# Swap by swap through a minibinder for a Lactobacillus transcriptional regulator

The target was a transcriptional regulator from Lactobacillus.

Target sequence: MFSQNDWTKNRDALRIFGNAMKYFDKSVRRTLMQSVLRTYKNINNFSDREIIRIATICVNYLFNIDDKHDFQDKEVEQIFLLLKSLEPIPAFLMYKLLGKFYLAVSKGQKEDAEEIKNVLRMTGYTEVAQRLEI

Starting binder: MSGNSFARSREPMNFLRSAMMKLFLLYLKLSKELSGDPEELERLRAAFDPAFNALIRRYEEIEEEEE

The predicted pose of the binder on its target:
Amino acid sequence: MFSQNDWTKNRDALRIFGNAMKYFDKSVRRTLMQSVLRTYKNINNFSDREIIRIATICVNYLFNIDDKHDFQDKEVEQIFLLLKSLEPIPAFLMYKLLGKFYLAVSKGQKEDAEEIKNVLRMTGYTEVAQRLEI
Amino acid sequence: MSGNSFARSREPMNFLRSAMMKLFLLYLKLSKELSGDPEELERLRAAFDPAFNALIRRYEEIEEEEE
């Protein structure tokens, strides 16, 4: 299934995965995320709408990490690199900030994580910032 | 006193998690078979979205009962 299918190009399948990933076993969630990251390896070759869709899935994956050791997974490293690589334009700002936030959390850098949370508040993403835990 | 402890056995949570995964995999299979037919893909989405939402809702109800 995961080695050759193109479900990762299906907008609705991606939305369902993003909404449902919390309810999958961790190994299934990871395998499906690997497929997404493989398809979108060169993320900047895609349209802004596609980039935002994938970035949303990436930040949802980070949000649902409930074991801090899982921040060391290679999929998570790939997510950090993907979010960092996004062009620095207003449409991608929130996703780049969230990538920096979770990277700081993964390194135990609580002061850096709090500063990023404050930037989210100051730029109008207060509800997003409210859900973040350091 | 406590509500339905028989209905809150490990089986309902495992069943819902398994059903969620199976439903998603079925959706992936059918959407691949219908690729290139936007009207049928929309019918597929409209049929499957309520089922996903019902499973999520049931899962969340059971989690709330397990305080």

All structures and binding changes here were predicted by a computer model, and none was measured at the bench.

## Candidate 1: Y27K

Against the starting design, the first parent, Y27K lost heavily on predicted affinity. Binder Y27, in helix 2, had rested against target A13 and I16, and with lysine there the model could not place the binder reliably. Those nonpolar side chains probably suited a broad ring much better than a flexible, charged chain.

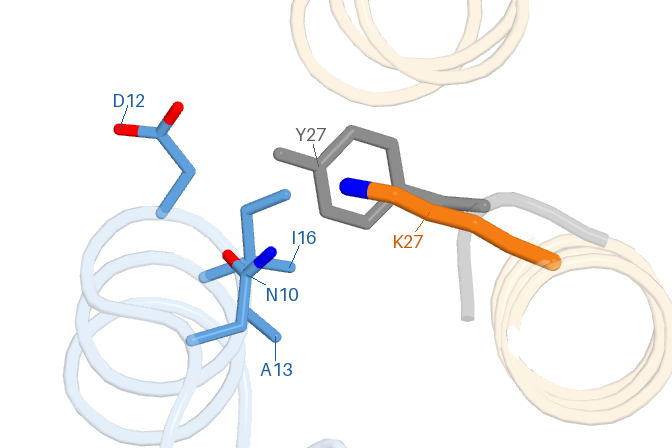
Y27K with target N10, D12, A13 and I16, showing the old side chain in gray, the new one in orange and target residues in blue. Only one of the repeated predictions is pictured each time, with dashes for its possible hydrogen bonds; the description keeps to bonds found in a majority of the models.

## Candidate 2: F24E

F24E gave a large predicted loss of affinity. Binder F24, also in helix 2, had nestled among target W7, I16, F17, L32 and the target's own F24. The variant had no dependable binding mode, plausibly because burying a carboxylate in such a greasy pocket strips away its water and offers nothing in return.

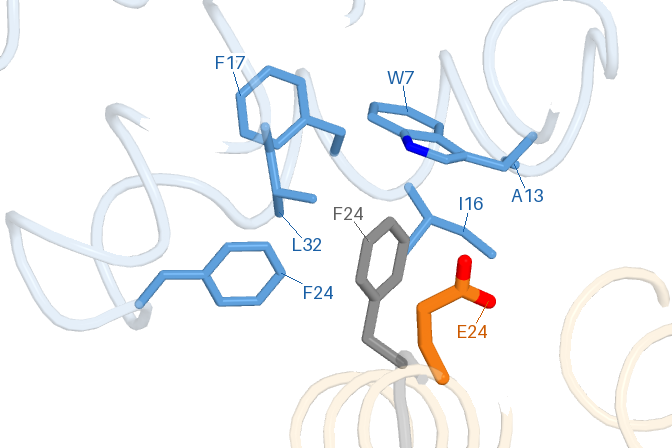
The binder's F24E swap with target W7, A13, I16, F17, F24 and L32.

## Candidate 3: K32Q

K32Q was predicted to bind about on par with the parent and was not kept. Binder K32, late in helix 2, had only grazed target Q4 and N5, while glutamine leaned on target S3. Neither the lost charge nor the new contact seemed to matter much.

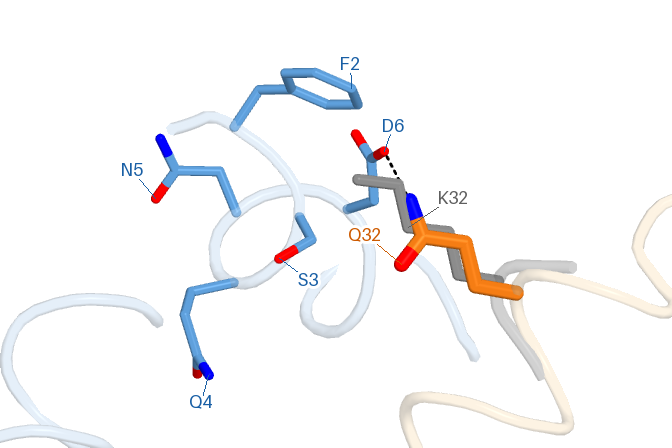
K32Q with target F2, S3, Q4, N5 and D6.

## Candidate 4: P50A

By the model's reckoning, P50A was a weaker binder than the parent. Binder P50, in helix 3, had made no consistent contact with the target, yet the alanine variant's placement was uncertain. The contacts did not explain this. Proline can bend a helix, so it may have helped to position neighboring residues.

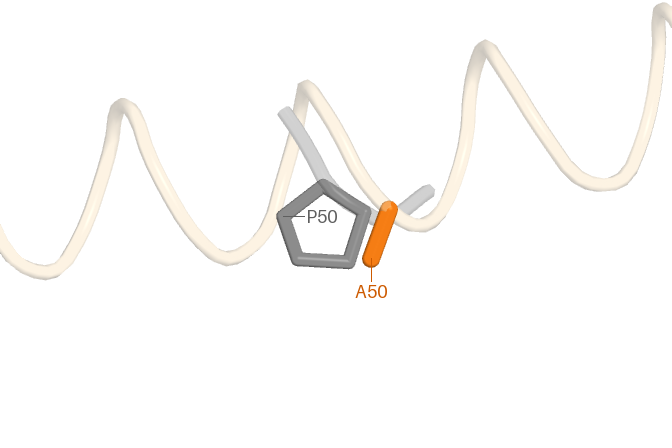
P50A, with no target residue near enough to be drawn.

## Candidate 5: Y59Q

The Y59Q swap compromised predicted affinity for the target. Binder Y59, in helix 3, had lain against target Y23, and the glutamine version gave no trustworthy complex. A smaller, polar amide was probably a poor substitute for contact between aromatic rings.

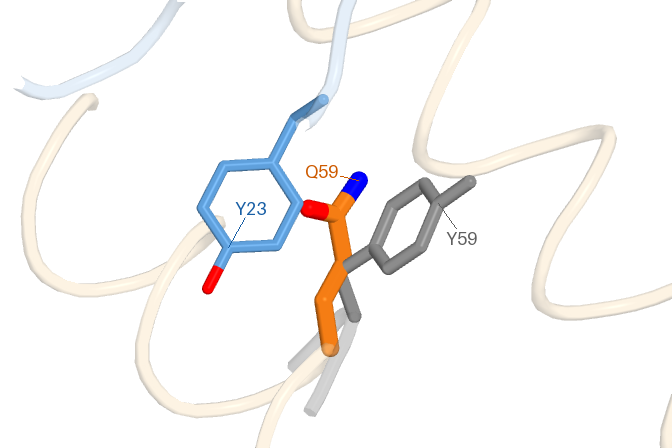
Y59Q with target Y23.

## Candidate 6: F24V

Under F24V, computed affinity moved sharply downward. Binder F24 had reached target W7, I16, F17, F24 and L32, whereas valine left the docking unresolved. Being hydrophobic was apparently not enough: valine is short and branches close to the backbone, so it likely left much of the pocket empty.

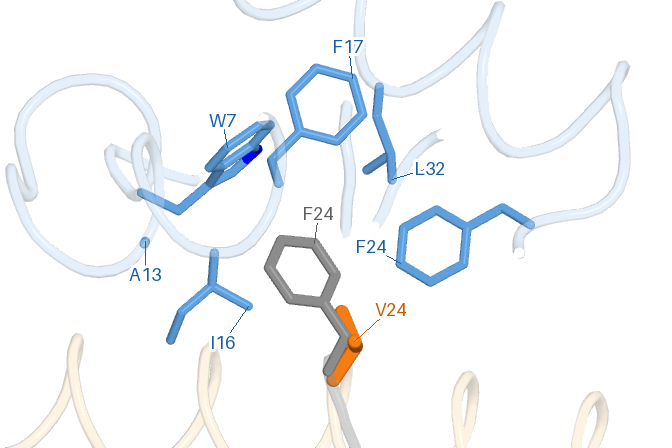
F24V overlaid on the parent's pose, with target W7, A13, I16, F17, F24 and L32.

## Candidate 7: M20Y

Against the parent, M20Y lost badly on modelled affinity. Binder M20, in helix 2, had fitted against target A20, Y23 and F24, and no convincing arrangement emerged with tyrosine. Methionine can flex around neighboring rings, while a rigid, bulkier side chain may have crowded them.

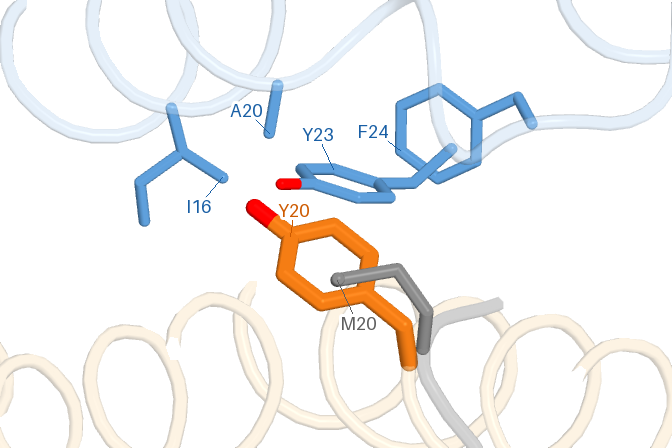
M20Y with target I16, A20, Y23 and F24.

## Candidate 8: K32R

K32R came out near parity in predicted affinity. Arginine brushed target Q4 and N5 as lightly as binder K32 had. With the same charge and the same marginal contact, there was presumably little to gain or lose.

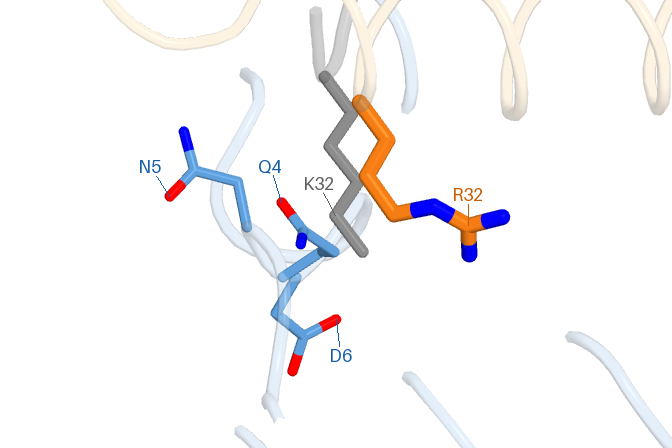
K32R with target Q4, N5 and D6.

## Candidate 9: L25W

L25W was expected to bind about as tightly as the parent, which was still the starting design. Binder L25, in helix 2, had touched target F2, and tryptophan met target L32 instead. There seemed to be room for a big ring, but trading one hydrophobic contact for another brought no clear benefit.

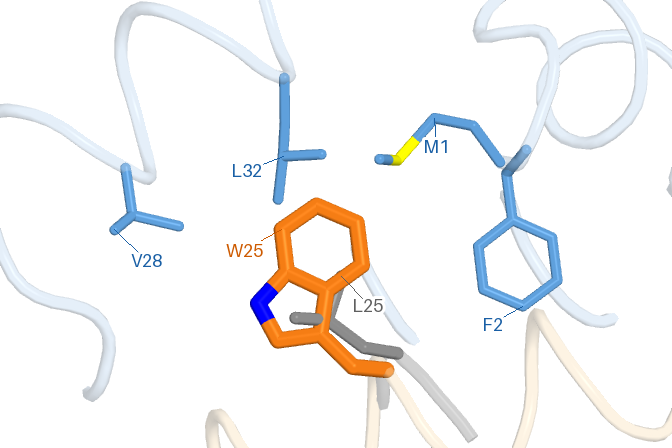
L25W with target M1, F2, V28 and L32.

## Candidate 10: I56M

As the model judged it, I56M was a much stronger binder, and it became the new parent. Binder position 56, in helix 3, sat against target Y23 both before and after the swap. The added contact appeared on helix 2, where binder M21 now met target D25.

Methionine is unbranched and more flexible than isoleucine, so it may have accommodated target Y23 in a way that let both helices settle better. The contacts alone did not account for so large a gain.

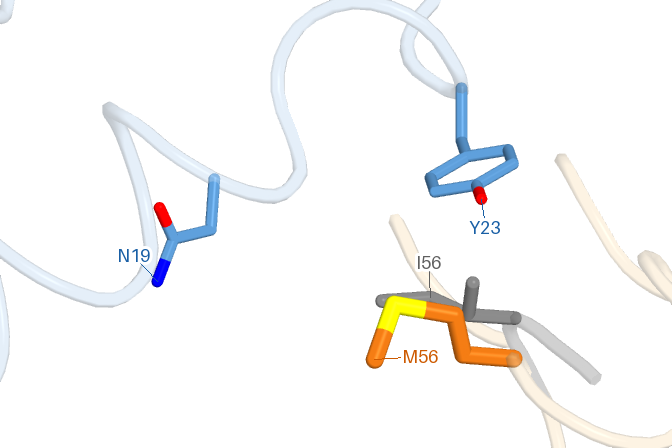
I56M with target N19 and Y23.

## Candidate 11: F24Y

The F24Y swap severely compromised predicted affinity. In the I56M parent, binder F24 had been surrounded by target A13, I16, F17, F24 and L32, but the tyrosine variant could not be docked with any certainty. Tyrosine adds only a hydroxyl, which suggested that the pocket lacked either the space or a hydrogen-bond partner for it.

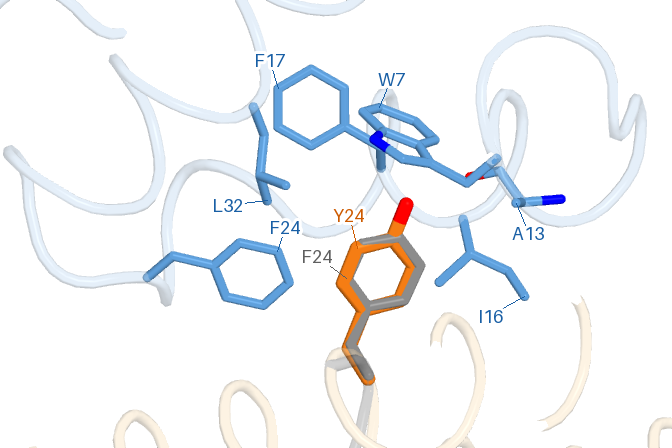
F24Y overlaid on the parent's pose, with target W7, A13, I16, F17, F24 and L32.

## Candidate 12: F24E

Under F24E, this time on the I56M background, modelled affinity fell steeply. The binder ring's packing with target A13, I16, F17, F24 and L32 gave way to an ill-defined complex. Taken together, glutamate, valine and tyrosine pointed to a pocket that needed both phenylalanine's size and its wholly nonpolar surface.

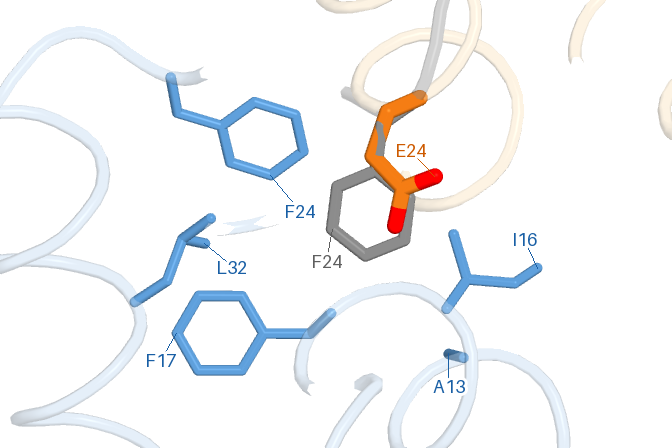
F24E overlaid on the parent's pose, with target A13, I16, F17, F24 and L32.

## Candidate 13: L28R

Against the parent, L28R lost by a wide margin on predicted affinity. Binder L28, in helix 2, had pressed against target W7, and arginine left the binder without a credible placement. Arginine can stack on tryptophan, but here it probably brought a charge too close to the hydrophobic center of the interface.

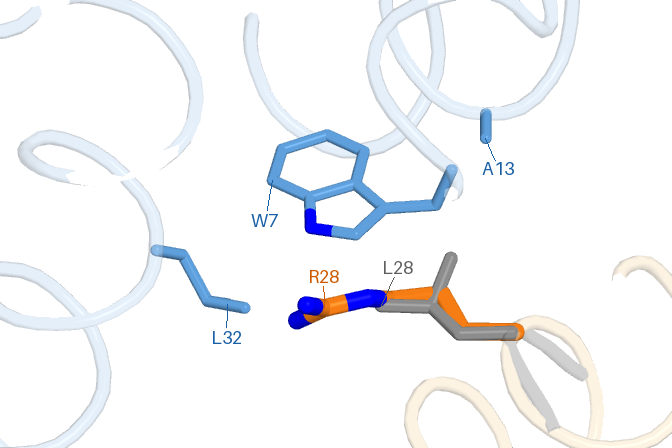
L28R overlaid on the parent's pose, with target W7, A13 and L32.

## Candidate 14: M21S

M21S gave a predicted affinity gain and was carried forward, making I56M+M21S the parent. Binder M21, in helix 2, had lain across target F24, D25 and V28. Serine kept the V28 contact and hydrogen-bonded to the backbone of target D25. A short hydroxyl side chain plausibly suited this loop, where the backbone was available as a partner.

Other contacts shifted too. Binder R17 gained packing with target F24, while binder R45 formed a salt bridge to target D12 and touched I16. In exchange, binder F24 lost target A13, binder F52 lost target I16, and binder D49 lost its salt bridge to target R15. The gain may therefore have reflected a broader reseating as well as the hydrogen bond.

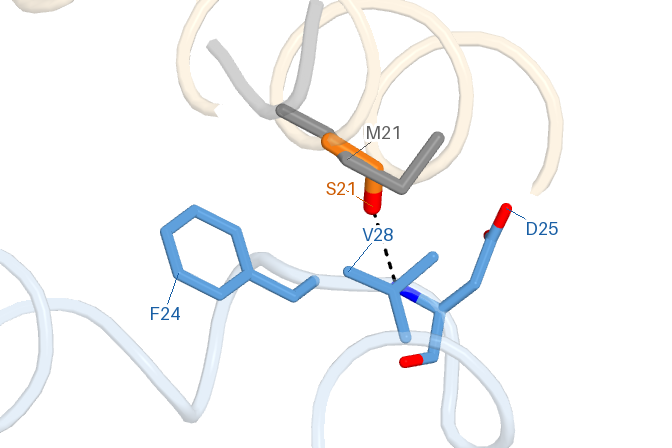
M21S with target F24, D25 and V28.

## Candidate 15: K32H

K32H was computed to be roughly level with the parent and was set aside. Binder K32 had only skimmed target N5, whereas histidine lay against target D6 and hydrogen-bonded to it. A bond at the rim competes with water, which may be why histidine, like glutamine and arginine, made little difference.

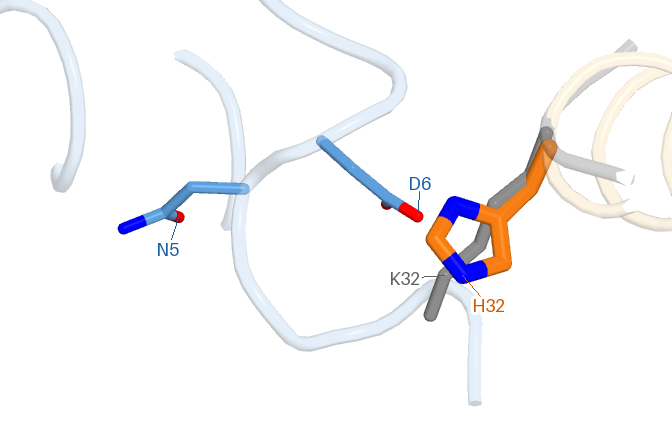
K32H with target N5 and D6.

## Candidate 16: E60D

By the model's estimate, E60D was about as good a binder as the parent, so E60 stayed. Both side chains, in binder helix 3, touched target Y23 and hydrogen-bonded to it. Aspartate added a salt bridge to target K22, but binder R45 lost contact with target I16. These changes may have cancelled out, or each may have been worth little.

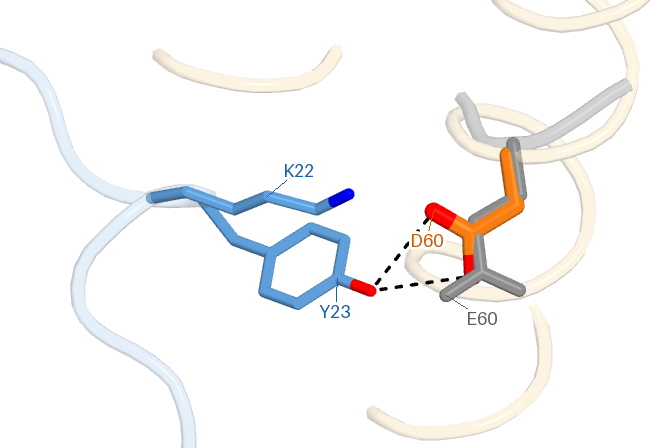
E60D with target K22 and Y23.

## The final design and what this target wanted

The best design was I56M+M21S, predicted to bind far better than the start and with a confidently modelled interface.

Final binder: MSGNSFARSREPMNFLRSAMSKLFLLYLKLSKELSGDPEELERLRAAFDPAFNALMRRYEEIEEEEE

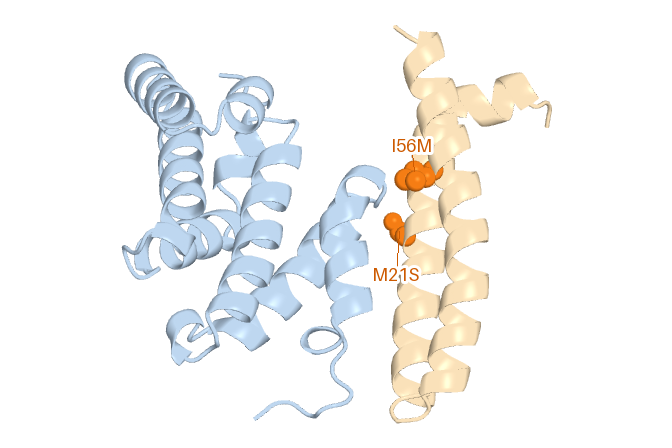
The whole final complex, with the target in pale blue, the binder in pale orange and the side chains changed by I56M+M21S as orange spheres.

The predictions favored a hydrophobic face on binder helix 2. Its anchor was phenylalanine at 24, in the pocket formed by target I16, F17, F24 and L32. Around it, they preferred aromatic Y27 over target A13 and I16, nonpolar L28 against target W7, and flexible M20 beside target Y23. At binder position 21, a small serine bonding to the target's D25 backbone did better than methionine.

On helix 3, the predictions favored surrounding target Y23 with a flexible methionine at 56 and an aromatic ring at 59, while either acidic residue served at 60. Binder positions 25 and 32 tolerated the swaps tried without rewarding them, and an extra polar contact at the rim did not guarantee a gain.

The predictions argued against charge at binder positions 24, 27 and 28, a smaller or hydroxyl-bearing side chain at 24, a bulky ring at 20, and giving up either the ring at 59 or the proline at 50.